# Design review: a helical minibinder against an IS200-like transposase

## The starting design and how it sits

The target is a transposase IS200-like domain-containing protein from Cyanophyceae, possibly a single domain of it.

Target sequence: MNFFHRRSIRLKHYDYSQQGVYFVTICTQYRQCLWGEIKQDQVLLNHLGSISLQCWLEIPEHFPSVELDVFVIMPNHLHGILWIKESLNQEEKYNQFQKVVKGSIPSIVRSFKGAVTSKINQICQQKGTSLIWQRNYYEKVIKDEEMLNNVREYILNNPRNWEKDSEYSSSKNIIFDLPF

Starting design, 76 residues: RRRRRRRRRRRRRLQELEEEAKEARKKWKEKVKKILRREGEDNAEENLEELNQVNQDFVQQYRKLLDKLYEVRSED

Structure prediction before any mutation:
């Protein structure tokens, strides 16, 4: 399980800008519970967590080819489903002067991590070397509607399974009980 | 037996439920964005509480939709 992030990185010559549906998991450095807490099987986001939520929702503004599916901001990680749609036909490309070249999953994740870090540094007046996020992230292609709905269910039930997730992520690598 | 008709009806129901789910996600994201746009307001803690409640309400709503999708998909 923890090798998924390493495999993503080792496959970086792989073109992740392709049209498709992707499940991603992005974890805080040292599994710090920066975004909030779980109370009665529900996420209670704090102020920093609302910043991460804001940045997540802003992804389509920076990457118009992206549509957001369900997601969850957990205290020390987030899960989300991203749809990468074909951003242009000839007419759309003609009417849109900015190229959507940065539509790959790695570039989207990097942009999101950077936006969150920048806003947090401004608020906390921390140096730009803040260690908020793990360097890598987990991703998996969602191949069909059955898997999509299984991943949606996993995401929505994540707060109920928080105690189990915490036990698995007690190591330096995050291990998730994924339904796919 | 006309199994082809049965499969077509099931497909249409699944499509209708997916469209309902898509609308629920859209409304949820719009509600969240409205709360987050309340910059400079004095009620930051109250806005955060509302944000958390909106997220919790969405989870409850969406679980019901996923249960329906599962039920329709498992019909033979």

Every structure and verdict here is a computed prediction, with no assay behind it.

The binder lays two helices against the target. Helix 1 covers target L53, Q54, L57 and the strand from L68 to F71. Helix 2 runs from target Q42–N46, past V70, to the target helix bearing R152, E153 and L156. Each step modifies the parent sequence, meaning the best design so far, and is compared with it.

## The charged contacts

Step 1 is R25E+K33R+R63Y. In the parent, R25 forms a salt bridge with target D69, K33 rests on target L57, and R63 hydrogen-bonds to target N157 and the L156 backbone. Predicted binding suffers badly. The variant has no reliable placement, so causes are uncertain, though glutamate at 25 could repel target D69.

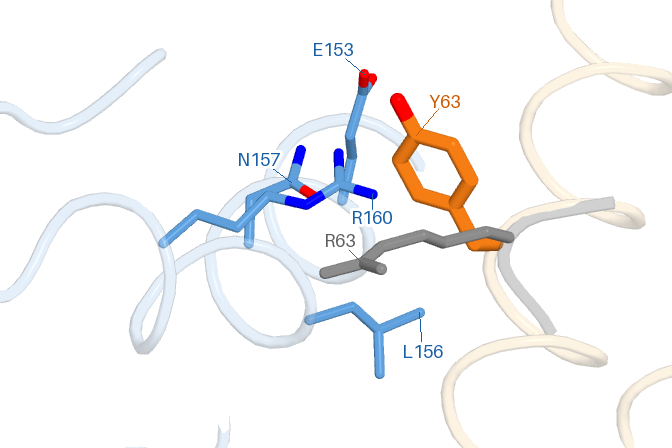
R63Y overlaid on the parent's pose near target E153, L156, N157 and R160, with the old side chain gray, the new one orange and target residues blue. The close-ups each come from a single predicted structure, whose polar contacts are dashed; the text follows the consensus of the predictions, so the two can differ.

Step 2, Q56E+R63L+R73Y, alters Q56, which hydrogen-bonds to target Q42, R63 beside target N157, and R73, which pairs with target E145. The computed result is a large regression from the parent sequence. No dependable pose emerges. Removing two positive charges and adding a negative one may suit this partly acidic surface poorly.

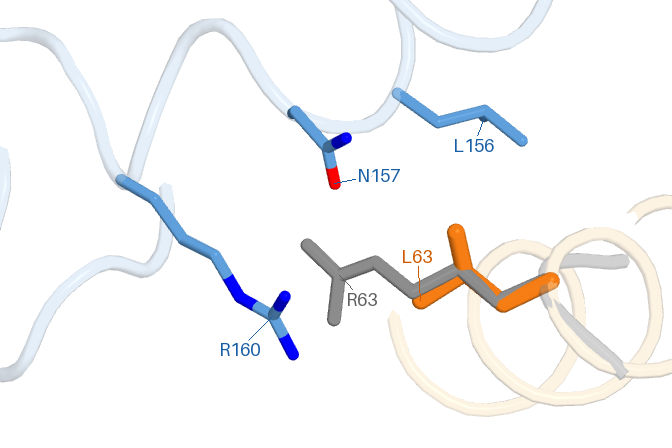
R63L overlaid on the parent's pose beside target L156, N157 and R160.

## The strands and the hydrophobic center

Step 3 is N52L+Y62W. Binder N52 hydrogen-bonds to the backbone of target L45, while Y62 nestles among target V70, R152 and L156. This variant is predicted to bind worse. The pose shifts: L52 touches target L45 and L53 without the hydrogen bond, and W62 loses target L156. The larger ring may fit poorly, but neither substitution is tested alone.

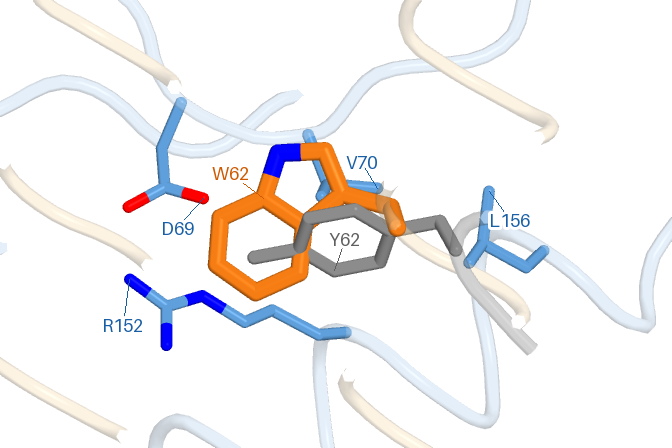
Y62W among target D69, V70, R152 and L156.

Step 4 is R25Y+L48I+N55F. R25 lies on target D69 and V70, L48 meets target L45 and N46, and N55 grazes target L45 and L53. Adding these substitutions is expected to make binding much weaker. Y25 moves to target L68, I48 meets target N46 and H47, and F55 only brushes target F71. Losing the D69 salt bridge, along with binder F58's contact with target V70, plausibly contributes.

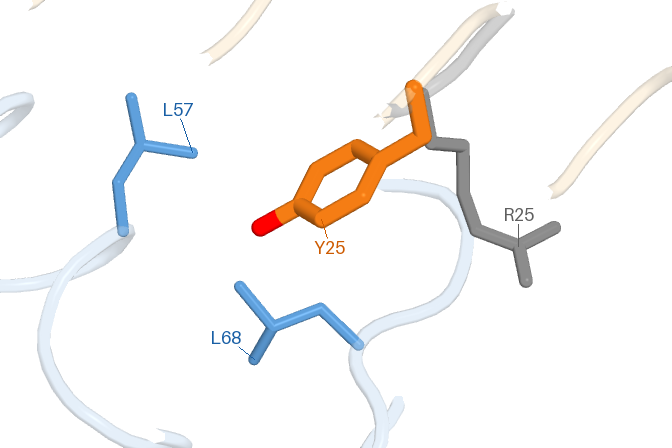
R25Y near target L57 and L68, with the parent overlaid on the new pose.

Step 5, L36F+N43S+R63L, changes L36 on target Q54, loop residue N43, which has no lasting partner, and R63 at target L156 and N157. The computed verdict is strongly detrimental. The binder cannot be placed with confidence, leaving no contacts to explain the loss.

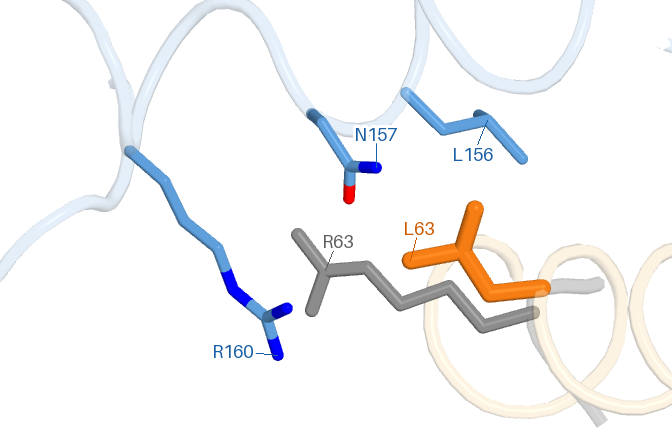
R63L superimposed on the parent's pose, with target L156, N157 and R160.

Step 6 is R25E+L36V+L51N, at positions that touch target D69, Q54 and L53 respectively. Modelled binding suffers severely, and no trustworthy pose remains. Charge reversal beside target D69 is again a suspect, though replacing two leucines also removes nonpolar surface.

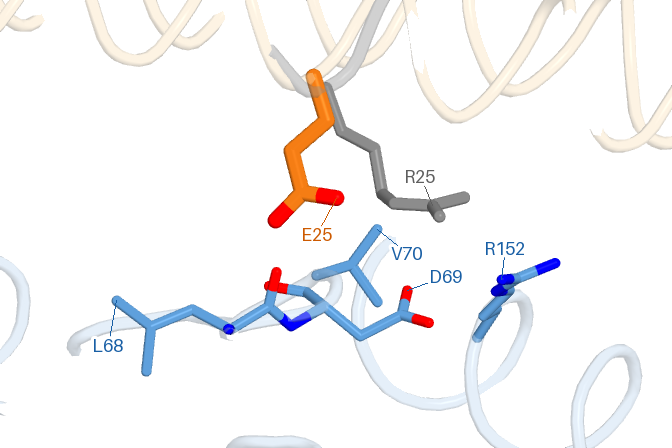
R25E overlaid on the parent's pose near target L68, D69, V70 and R152.

## The face under helix 2

Step 7 is L48A+L51E+R63N. The leucines cover target L45, N46 and L53, and R63 reaches target N157. The prediction shows essentially no change from the parent sequence. The pose differs, however: A48 loses contact, E51 hydrogen-bonds to target H47 and S50, and N63 bonds to the backbone of target F71. New polar contacts may offset lost packing, so this says little about tolerance in the original pose.

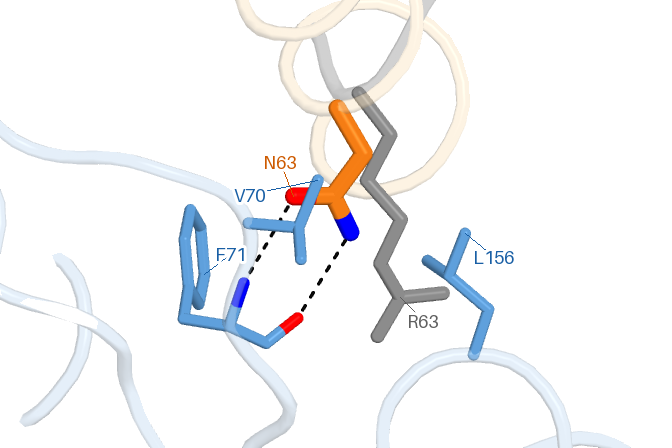
R63N with target V70, F71 and L156, the parent overlaid on the new pose.

Step 8, R25H+Q56Y+L66M, changes R25 at target D69, Q56 at target Q42, and L66 against target N149, R152 and E153. The modelled interface binds about the same. H25 and Y56 still touch their partners, without the salt bridge or hydrogen bond, and M66 skims target E153 and L156. The D69 salt bridge thus appears dispensable here, perhaps because histidine still fits the site.

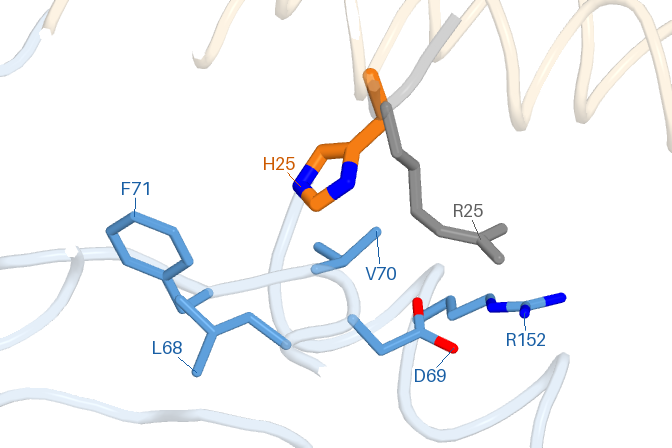
R25H beside target L68, D69, V70, F71 and R152.

Step 9 is N55S+R63K. N55 lightly touches target L45 and L53, and R63 bonds to target L156 and N157. Adding the pair is expected to leave binding about the same. S55 makes no steady contact, while K63 keeps the N157 hydrogen bond and the positive charge near target R160, probably making it a fair stand-in for arginine.

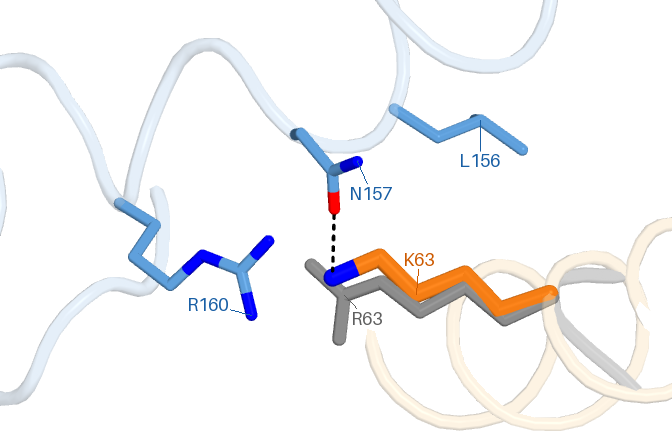
R63K next to target L156, N157 and R160.

## The patch around target L53 and L57

Step 10 is E18D+K33L+L36F. E18 pairs with target R152, K33 lies on target L57, and L36 meets target Q54. The computed verdict is inconsequential. D18 keeps the salt bridge and F36 spreads over target S50, L53 and Q54, but L33 hardly reaches target L57 and binder V32 leaves target L53. Gains and losses may cancel.

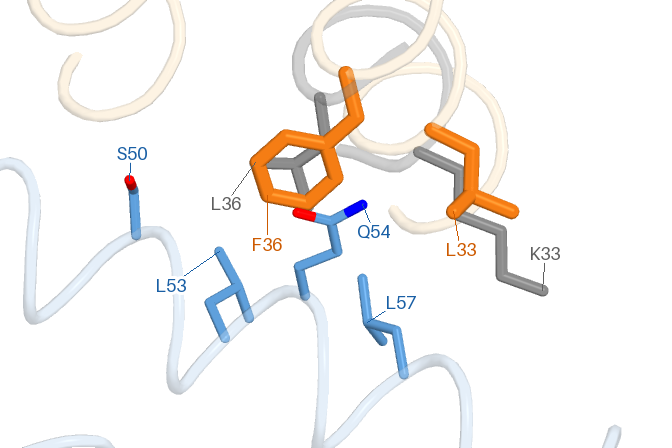
L36F and K33L against target S50, L53, Q54 and L57.

Step 11, K33M+Q56A, replaces the lysine on target L57 and the glutamine bonded to target Q42. Predicted binding improves, and this variant becomes the parent sequence. M33 contacts target L57 and E58, A56 just grazes target Q42, and binder K22 and R25 gain salt bridges to target E67. Methionine offers lysine's reach without its charge, which may suit a leucine neighbor, but the credit cannot be divided between the substitutions.

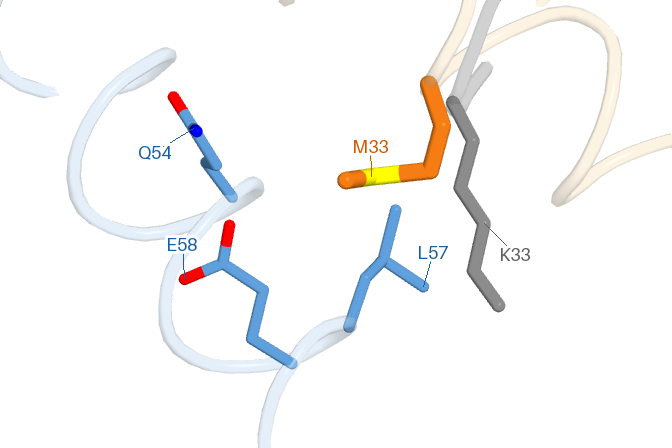
K33M with target Q54, L57 and E58.

Step 12 is V32L+V59A+Y70K. V32 sits on target L53 and L57, V59 touches target L156, and binder Y70 has no steady partner. The prediction is an improvement on the parent sequence, and all three substitutions carry forward. L32 retains both target leucines, A59 draws back from target L156, and K70 forms a salt bridge with target E153, while the bridges to target E67 disappear. Fuller packing at 32 and the new charge pair are plausible causes, though neither is isolated.

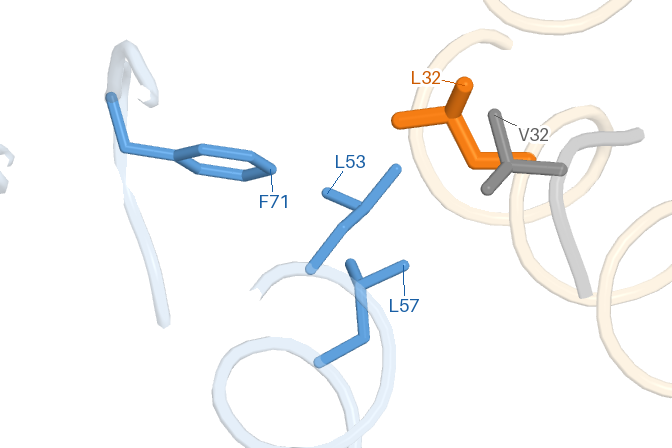
V32L beside target L53, L57 and F71.

Step 13 is K29I+R38K+A44L. K29 touches target L57 and hydrogen-bonds to the target L68 backbone, while binder R38 and A44 make no regular contact. Predicted binding is largely unaffected. I29 lies against target L57 and L68, and the new leucine reaches target H47. Added packing may compensate for the lost hydrogen bond.

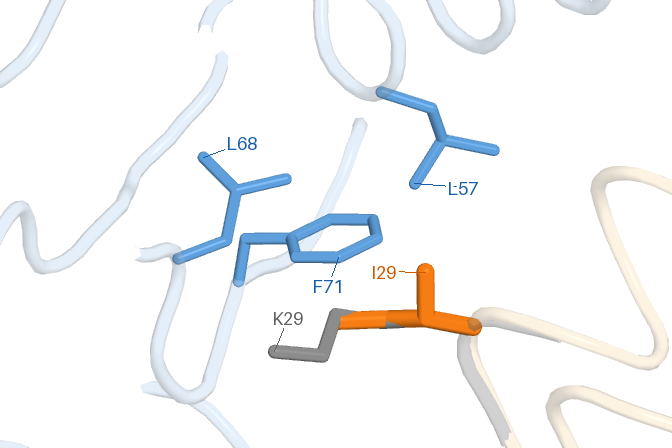
K29I near target L57, L68 and F71.

## The rims and the strand around target F71

Step 14 is R37N+N52L+N55E. R37 pairs with target E58 and E61, N52 bonds to the target L45 backbone, and N55 brushes that same leucine. The variant is modelled to bind much as the parent does. N37 hydrogen-bonds to target Q54, L52 rests on target Q42 and L44, and E55 finds no partner. Since N52L is tolerated here, Y62W becomes the likelier cause of the loss in step 3, although the backgrounds differ.

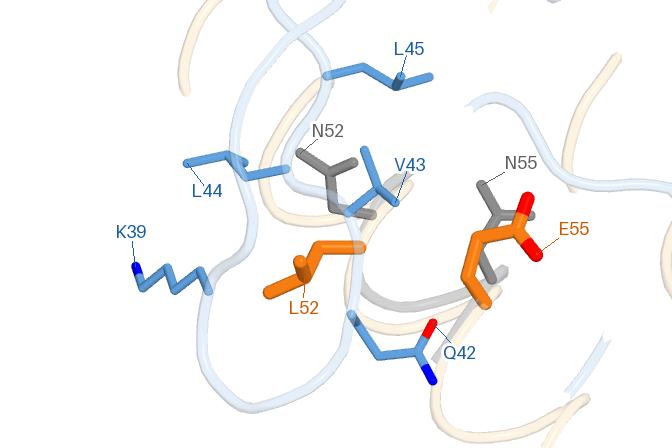
N52L and N55E beside target K39, Q42, V43, L44 and L45.

Step 15, W28Y+R38K+R63L, changes W28 on target V70 and F71, the unengaged loop residue R38, and R63 at target L156 and N157. These substitutions are expected to make little difference to binding. Y28 keeps target F71, and L63 lies along target E153, L156 and N157. Packing can apparently replace the hydrogen bonds at 63, so R63L alone is unlikely to explain steps 2 and 5.

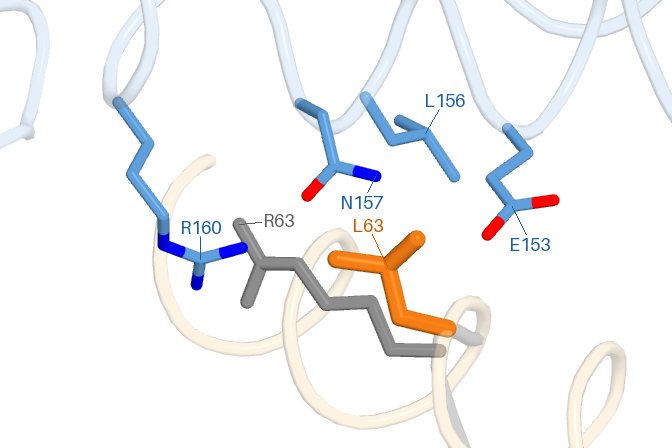
R63L among target E153, L156, N157 and R160.

Step 16 is R25Y+W28I+L66N. R25 pairs with target D69, W28 covers target V70 and F71, and L66 meets target N149, R152 and E153. The computed verdict is heavily detrimental. Y25 lies along the target strand and bonds to the D69 backbone, but I28 loses contact, N66 scarcely reaches target E153, and binder L32 and F58 shed hydrophobic contacts. Thinner packing on both helices probably contributes.

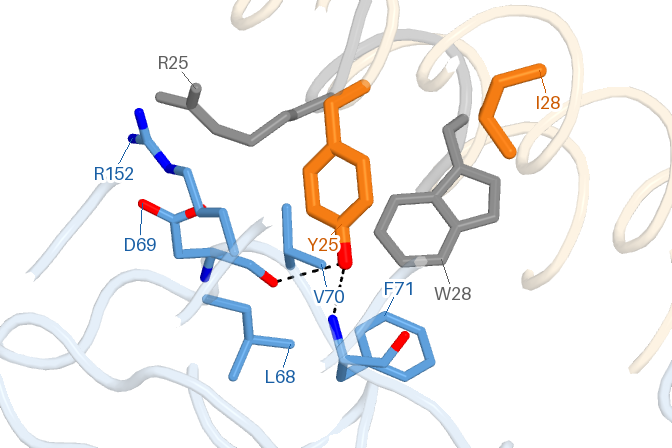
R25Y and W28I with target L68, D69, V70, F71 and R152.

## The whole interface

The best design overall is the starting sequence with V32L+K33M+Q56A+V59A+Y70K, from steps 11 and 12. It is predicted to bind better than the start, with a confidently modelled interface.

Final design: RRRRRRRRRRRRRLQELEEEAKEARKKWKEKLMKILRREGEDNAEENLEELNQVNADFAQQYRKLLDKLKEVRSED

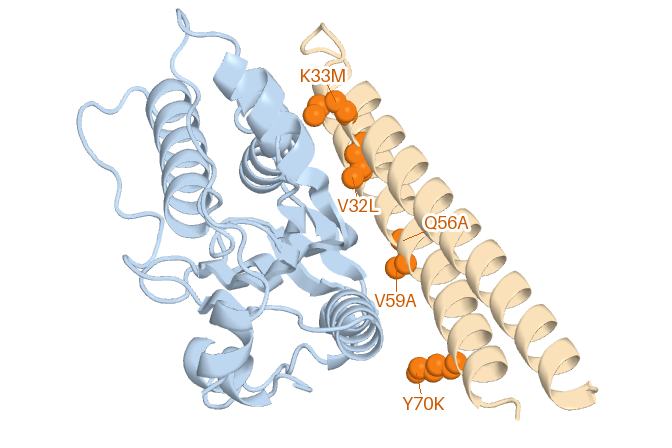
The final complex, with the target pale blue, the binder pale orange and side chains that differ from the start as orange spheres.

The predictions favor a hydrophobic center. On helix 1, that means an aromatic ring at 28 against target F71, and leucine at 32 and methionine at 33 over the target L53/L57 patch. On helix 2, F58 and Y62 cover target V70 and L156, with L66 packed farther along the same target helix. Around this center, the best design pairs binder E18 with target R152, R25 with target D69, R37 with target E58 and E61, and K70 with target E153. Alanine suffices at binder 56 and 59, and positions 29, 52 and 63 accept either hydrogen-bonding or aliphatic side chains.

The predictions disfavor variants with glutamate or tyrosine at 25, although histidine is tolerated. They also argue against tryptophan at 62 and against giving up the ring at 28 together with the nonpolar side chain at 66. Every substitution is tested alongside others, so each of these preferences remains an inference.